# Fitting a nanobody to the mannitol-specific phosphotransferase enzyme IIA component

How can a binder grip a surface where oily side chains lie among polar ones? Covering methionines and leucines is favorable, but polar groups stripped of water need new hydrogen-bond partners. This site on the mannitol-specific phosphotransferase enzyme IIA component posed that problem for a nanobody. All structures and binding effects here are model predictions, and experiments might show otherwise.

Target sequence: MSKVLNENNIFLGLDSVSKEEAITLAGRKLVENGYVKEEYIPAMLEREKVMTTYMGMGVAIPHGVNEAKKEILSSGIVILQFPNGIDFDGEKAYLLIGIAGVGDEHLEILSNIAVVLDDDLTERLKNSNDKQAFMEAFAN

Starting nanobody: EVKLVESGGGLVQPGGSLRLSCAASGSILLFNVIGWYRQTPGKQRDLVADILVDGKAKYGDSVKGRFTISRDNTKNTVYLQMNSLKPEDTAVYYCYGVSWLLKEYWGQGTQVTVSS

Predicted complex (target, then binder):
């Protein structure tokens, strides 16, 4: 599990933009890191329209619709930090965790994220400039 | 595999109360939405209530003001408080969740019977 997160997957200090722009940016980082093809990006926007990927506690987990799994090249995540938040229909997301998962790894990644999330973690991380803190929080 | 398990059903008199619990074997944070449907014989399952991770809830029209859904992330459990029960509330109550991957999960159901 530690192989899906390293310093190249963490992007700090990002300016607030629209929800759609933030999801698009998360998708571009997944492409740049070699996890997905570009066609996955519109699938992530499509997924948000079906049902929001905001999970509470200041965190959203954008990922693509299931029909776009063929666009996933390997499992990985990217973490985008927006200290001033992204509006998800009235809720603020300070962390967007873009997710690409092959097969059973997708559920494993979600489980690891779910175990560590709480309001205190997000509060500590939303203004942190230390990528190591993110790696320690989401390791395993 | 994540499983949803209901408890708290039973027999109650009209006007009474019950509290249903739905325990997830994994984290309930794996669900975009989680809640309750009910079914009487020969009918479709009807939404009773559901709740999002952020606490926003929706209720079926026939239960608004009488039922309250809540979630406890630390216990991985969703609750349905049912007050002012009526005979027409008699049904099998199913816990229902939709994961972040939009996969549907259903519990096995718990019987609620409202009868004098």
């Amino acid at each position: 599990m530690s192989k899906v997160l390293n310093e190249n997957n963490i992007f700090l200090g990002l300016d607030s933009v629209s929800k759609e722009e933030a999801i698009t940016l998360a998708g571009r980082k997944l492409v740049e890191n070699g996890y997905v093809k570009e066609e996955y990006i519109p699938a992530m926007l499509e997924r948000e329209k079906v049902m929001t990927t905001y999970m509470g506690m200041g965190v959203a987990i954008p990922h693509g619709v299931n029909e776009a799994k063929k666009e996933i090249l390997s499992s990985g995540i990217v973490i985008l930090q927006f200290p001033n938040g992204i509006d998800f229909d009235g809720e603020k997301a300070y962390l967007l965790i873009g997710i690409a998962g092959v097969g059973d790894e997708h559920l494993e990644i979600l489980s690891n994220i779910a175990v560590v999330l709480d309001d205190d973690l997000t509060e500590r991380l939303k203004n942190s400039n230390d990528k190591q803190a993110f790696m320690e929080a989401f390791a395993n | 595999e994540v499983k949803l398990v209901e408890s708290g059903g039973g027999l109650v008199q009209p006007g009474g109360s019950l509290r249903l619990s739905c325990a997830a074997s994994g984290s309930i944070l794996l669900f975009n939405v989680i809640g309750w449907y009910r079914q009487t014989p020969g009918k479709q399952r009807d939404l009773v209530a559901d709740i999002l991770v952020d606490g926003k809830a929706k209720y079926g029209d026939s239960v608004k003001g009488r039922f309250t859904i809540s979630r406890d992330n630390t216990k991985n459990t969703v609750y349905l408080q049912m007050n002012s029960l009526k005979p027409e509330d008699t049904a099998v109550y199913y816990c229902y969740g939709v994961s972040w991957l939009l996969k549907e999960y259903w519990g096995q159901g718990t019987q609620v019977t409202v009868s004098s």

Numbering is sequential along each chain, rather than following an antibody scheme. Mutations always refer to the binder, and each trial was compared with the template, the best design up to that point.

Initially, the binder's CDR3 loop laid Trp100 against target Thr53, Tyr54, Met55, Ile61 and Leu110, while its backbone hydrogen-bonded to target Arg47 and His63. CDR1 reached the target's helices and loops, and CDR2 touched its Met55.

## Trial 1: L30P+V53S+V98R+W100R

The predicted affinity conferred by L30P+V53S+V98R+W100R trailed the template's by far. No reliable pose emerged, so new contacts could not be read. Trading the broadly packed binder Trp100 for a charge near target Arg47 was plausibly costly, though three other nonpolar residues changed too.

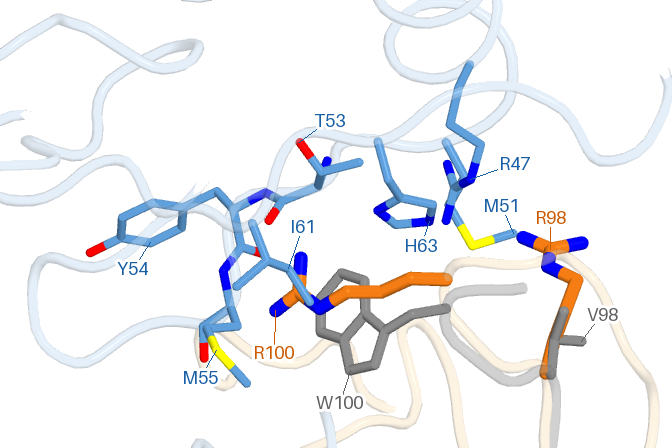
W100R and V98R laid onto the earlier pose near target Arg47, Met51 and Tyr54, with old side chains gray, new ones orange and target residues blue. The close-ups each come from a single predicted structure, whose polar contacts are dashed; the discussion ignores those that don't recur across predictions.

## Trial 2: L29I+V98G+W100H+L101F

As a variant of the template, L29I+V98G+W100H+L101F was a weaker predicted binder. Binder His100 kept the backbone hydrogen bonds but lost target Thr53 and Tyr54, suggesting that its ring was too small. Binder Phe101 gained target His63 and Leu107, but hydrogen bonds to target Asn66 and Arg47, from positions 101 and 32, disappeared.

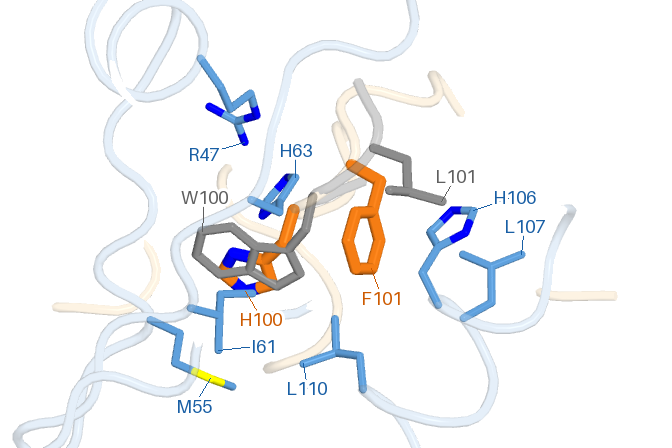
W100H and L101F with target Met55, His63 and Leu110.

## Trial 3: V53I+L102V

V53I+L102V seemed to diminish modelled affinity. In CDR2, Ile53 still touched target Met55, and in CDR3, Val102 still touched target Arg47 and Val50. Binder Asn32 lost its hydrogen bond to that arginine, a possible indirect cost.

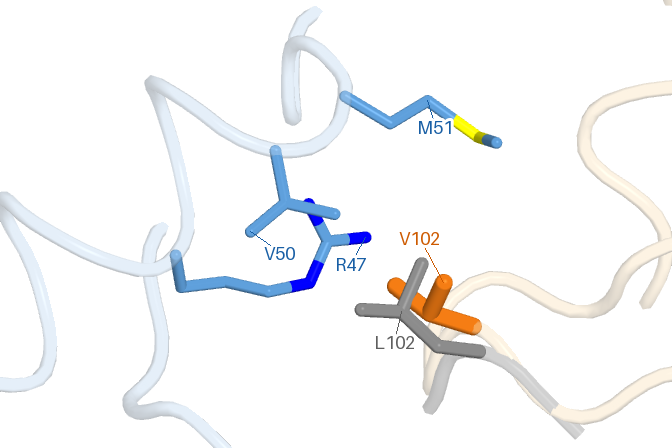
L102V with target Arg47, Val50 and Met51.

## Trial 4: L30F

The computed affinity conferred by L30F fell below the template's. This CDR1 leucine had rested on Leu110 and Ser111 of a target helix, whereas phenylalanine met Leu107 instead. The rigid ring apparently suited that spot less well.

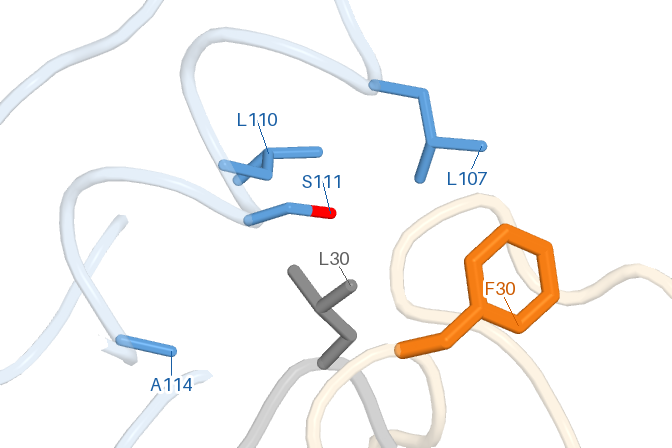
L30F with target Leu107, Leu110 and Ser111.

## Trial 5: L102M

The L102M variant was predicted to bind about as well as the template, and was not adopted. Methionine, similarly sized and nonpolar, preserved the packing on target Arg47 and Val50. New CDR2 contacts with target Asp89 and Glu91 brought no evident net gain.

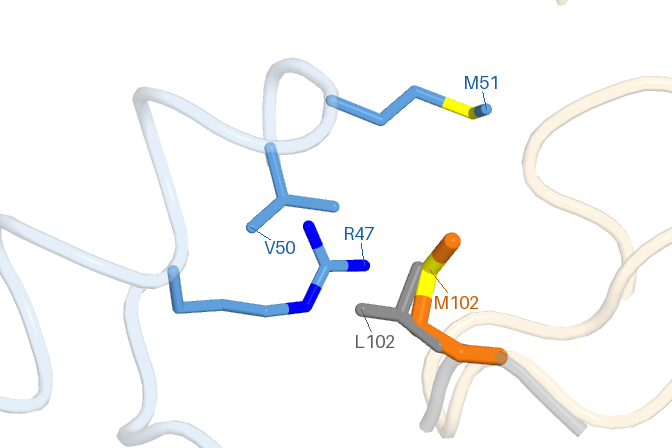
L102M with target Arg47, Val50 and Met51.

## Trial 6: S27G+L102Y

S27G+L102Y seemed to diminish predicted affinity sharply. The complex could not be placed with confidence. Binder Ser27 had only grazed target Ala114, so crowding by tyrosine beside target Arg47 and Val50 was plausible, although glycine might also have loosened CDR1.

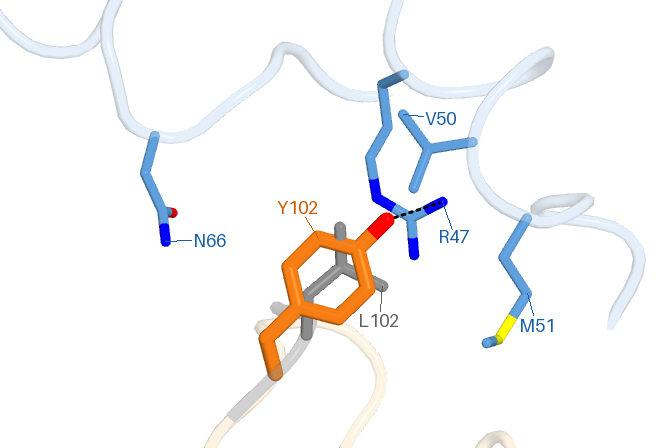
L102Y with target Arg47, Val50 and Asn66.

## Trial 7: N32Q+L101F

The predicted affinity conferred by N32Q+L101F exceeded the template's, and both mutations were carried forward. Binder Gln32 preserved the hydrogen bonds to target Arg47 and the Thr52 backbone. Binder Phe101 added target His63 to its packing on His106 and Leu110, this time keeping its backbone bond to Asn66. Wider aromatic coverage may have helped, but neither mutation was tested alone.

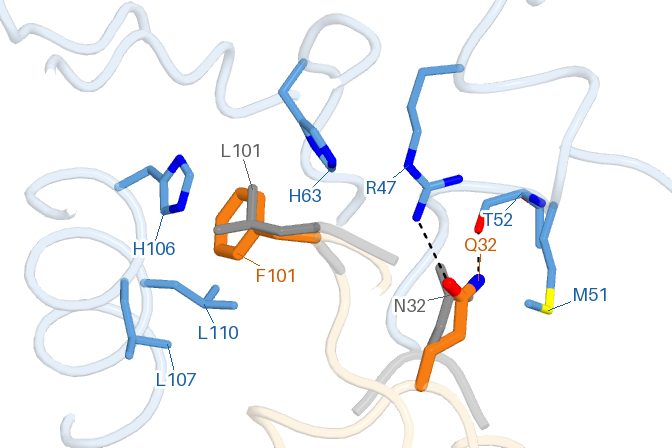
L101F and N32Q with target Arg47, Thr52, His63 and His106.

## Trial 8: L29G+L30F+V53L+L102Q

As a variant, L29G+L30F+V53L+L102Q was predicted to bind more weakly. Binder Gly29 gave up leucine's packing on target Met57 and Ala114, and binder Gln102 no longer lay against target Arg47. These losses probably outweighed binder Phe30's added contact with target Leu107.

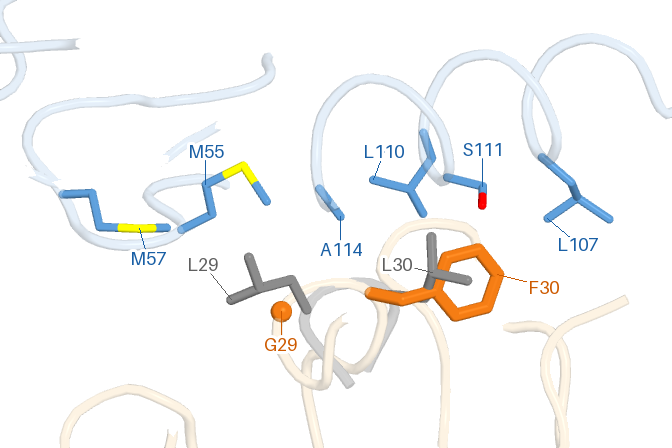
L30F and L29G with target Met57, Leu107 and Ala114.

## Trial 9: L29V+L30R+V33I+L102A

L29V+L30R+V33I+L102A seemed to reduce computed affinity greatly. Binder Val29 shifted from target Met57 and Ala114 to Ser111, binder Arg30 left target Leu110, and binder Ala102 merely brushed target Val50. The bond to target Asn66 also vanished. Replacing three leucines likely removed too much nonpolar contact.

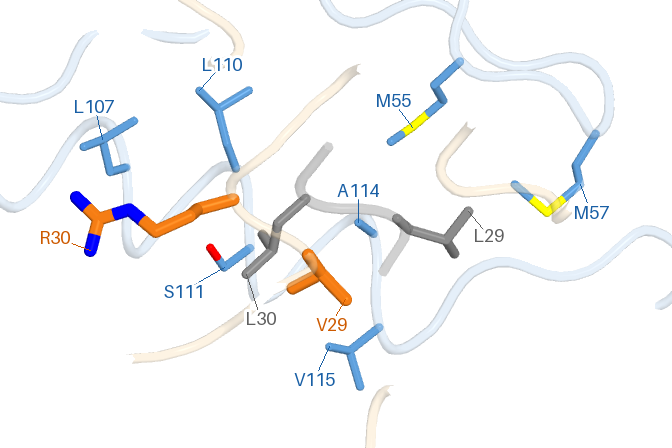
L30R and L29V with target Met57, Leu110 and Ser111.

## Trial 10: S27H

The modelled affinity conferred by S27H surpassed the template's, so it was retained. Where serine in CDR1 had scarcely reached target Ala114, histidine packed on both Ala114 and Val115. The larger ring presumably covered helix surface that had been left exposed.

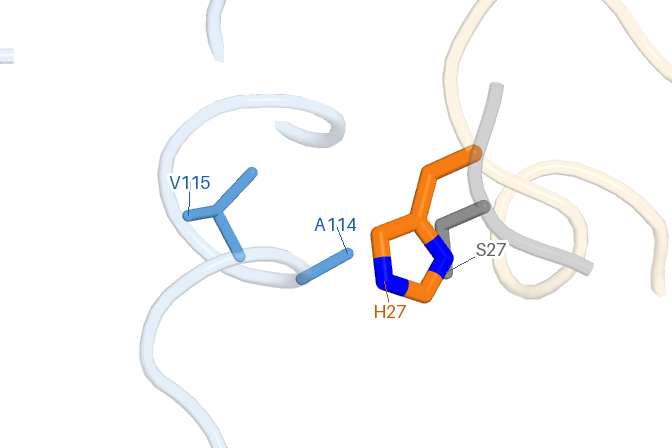
S27H with target Ala114 and Val115.

## Trial 11: L30K+Q32A+V53A+K103R

As a variant of the template, L30K+Q32A+V53A+K103R was a weaker predicted binder. Alanine at binder position 32 could not hydrogen-bond to target Arg47 or Thr52, a likely cost. Binder Lys30 lost target Ser111, while binder Ala53 still reached target Met55.

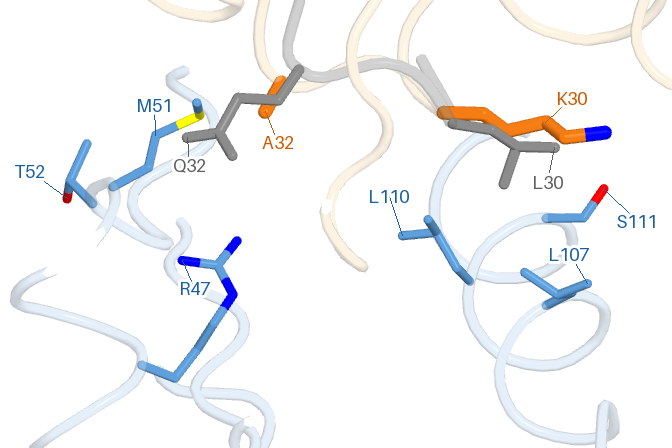
L30K and Q32A with target Arg47, Thr52 and Leu110.

## Trial 12: Q32N+F101Y

Q32N+F101Y seemed to lower predicted affinity. The shorter binder Asn32 missed target Arg47, and binder Tyr101 lacked the contacts with target Ile99 and Leu107 that phenylalanine made in this template. Binder Asp54 also lay near target Glu91, pairing like charges. Any of these could have contributed.

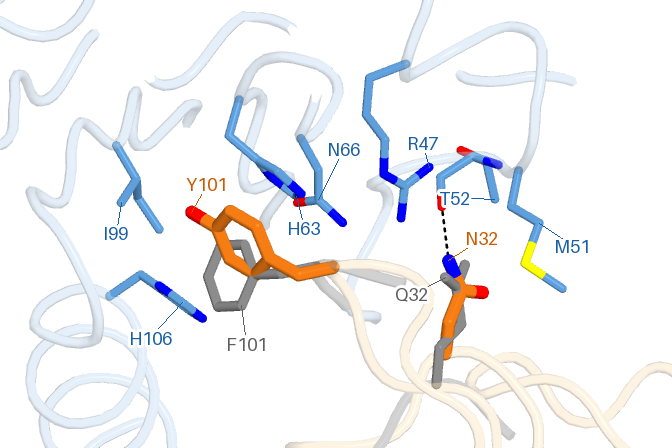
F101Y and Q32N with target Arg47, His63 and Ile99.

## Trial 13: H27S+V33L+K58N+F101D

The computed affinity conferred by H27S+V33L+K58N+F101D trailed the template's. Binder Asp101 kept the backbone bond to target Asn66 but none of the ring's packing, suggesting that a small charged group could not replace it. Binder Ser27 and Leu33 also surrendered packing, on the target's Ala114–Val115 pair and Met51 respectively.

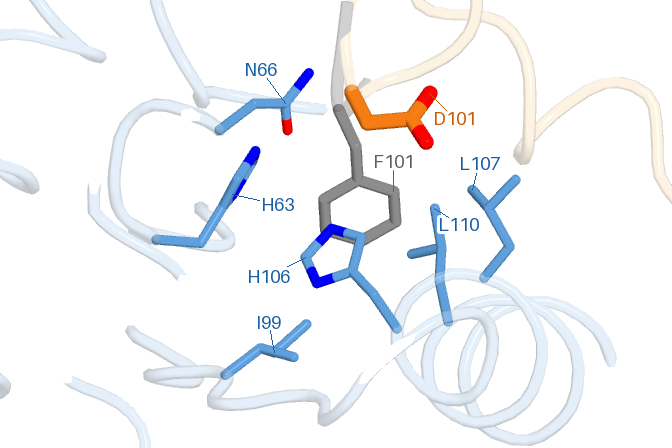
F101D with target His63, Asn66, His106 and Leu110.

## Trial 14: Q32N+V53A+D54Y+F101Y

The Q32N+V53A+D54Y+F101Y variant was a stronger predicted binder and became the template. Binder Asp54 had lacked a steady contact, whereas tyrosine packed on the target's Tyr54 and Glu91. Binder Asn32 held its bond to target Arg47, and binder Leu52 gained target Met51. Only V53A+D54Y separated this design from trial 12, so that pair made the difference, plausibly by replacing an acid with a ring near the target's glutamate.

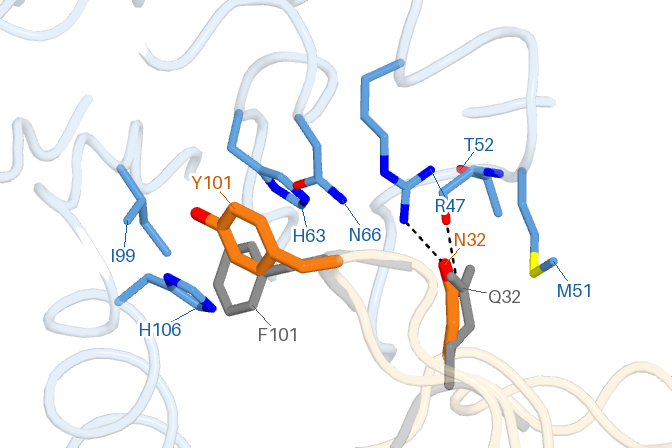
F101Y and Q32N with target Arg47, Thr52 and His63.

## Trial 15: L30T+L52Q+W100Y+L102I

L30T+L52Q+W100Y+L102I seemed to diminish modelled affinity severely. Binder Gln52 lost target Met51, and binder Tyr100 exchanged packing on target Tyr54 for a hydrogen bond to its backbone. Most other contacts survived, so the size of the drop was not well explained.

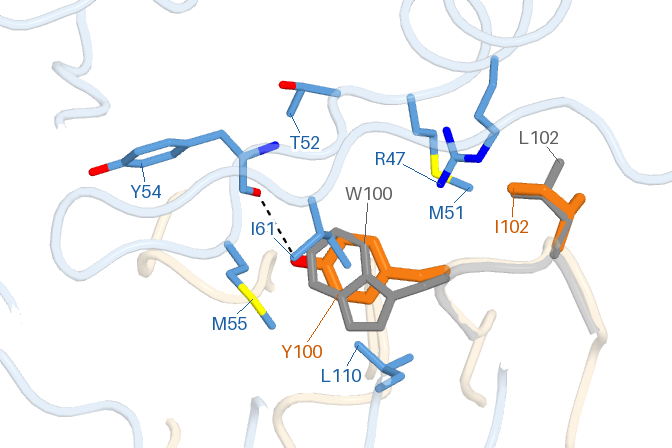
W100Y and L102I with target Arg47, Tyr54 and Met55.

## Trial 16: L29V+Y54T

The predicted affinity conferred by L29V+Y54T fell far short of the template's. Binder Val29 lost target Met57, and binder Thr54 lost target Glu91. Binder His27, Asn32 and Val33 each shed a contact too, suggesting that the shorter side chains unsettled CDR1.

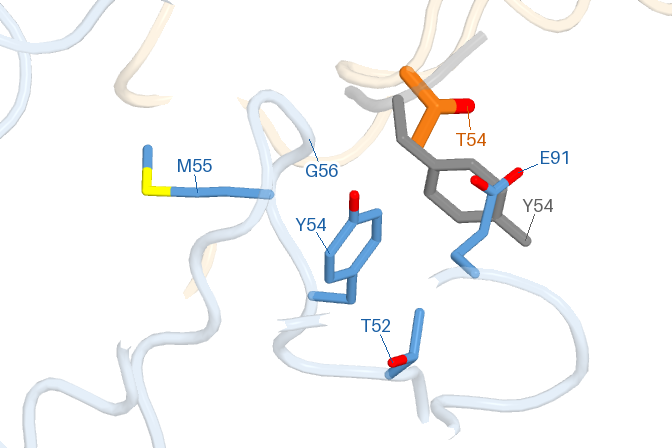
Y54T with target Tyr54, Met55 and Glu91.

## The resulting design

The best design came from trial 14. It carried S27H+V53A+D54Y+L101Y, with position 32 back to asparagine. It had a confidently modelled interface and was predicted to bind far better than the starting nanobody.

Final sequence: EVKLVESGGGLVQPGGSLRLSCAASGHILLFNVIGWYRQTPGKQRDLVADILAYGKAKYGDSVKGRFTISRDNTKNTVYLQMNSLKPEDTAVYYCYGVSWYLKEYWGQGTQVTVSS

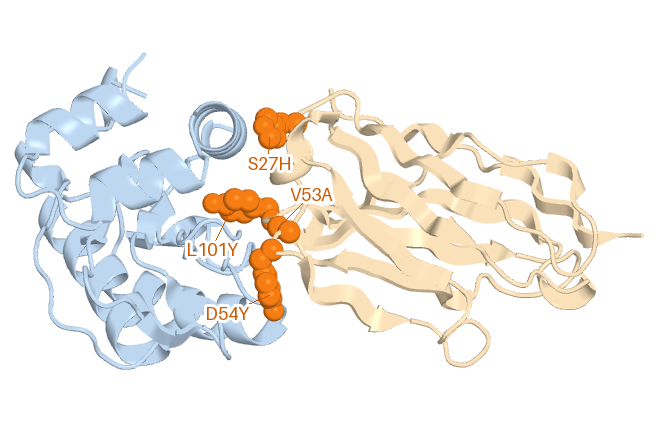
The whole final complex, with the target pale blue, the binder pale orange and side chains that differ from the start as orange spheres.

## What the target wants

The predictions favored a binder centered on Trp100, covering the target's Thr53–Met55 loop, beside an aromatic residue at 101 against target His63, His106 and Leu110. Position 102 took leucine or methionine equally well. In CDR1, they favored histidine at 27, leucines at 29 and 30, and an amide at 32 bonded to target Arg47 and Thr52. Binder Val33 and Leu52 covered target Met51, and CDR2 did best with Ala53 and Tyr54 together.

The predictions disfavored phenylalanine at 30. Variants that shortened Leu29, replaced Trp100, removed the amide at 32 or put charges at 30 or 101 also fared worse, although those mutations always came with others.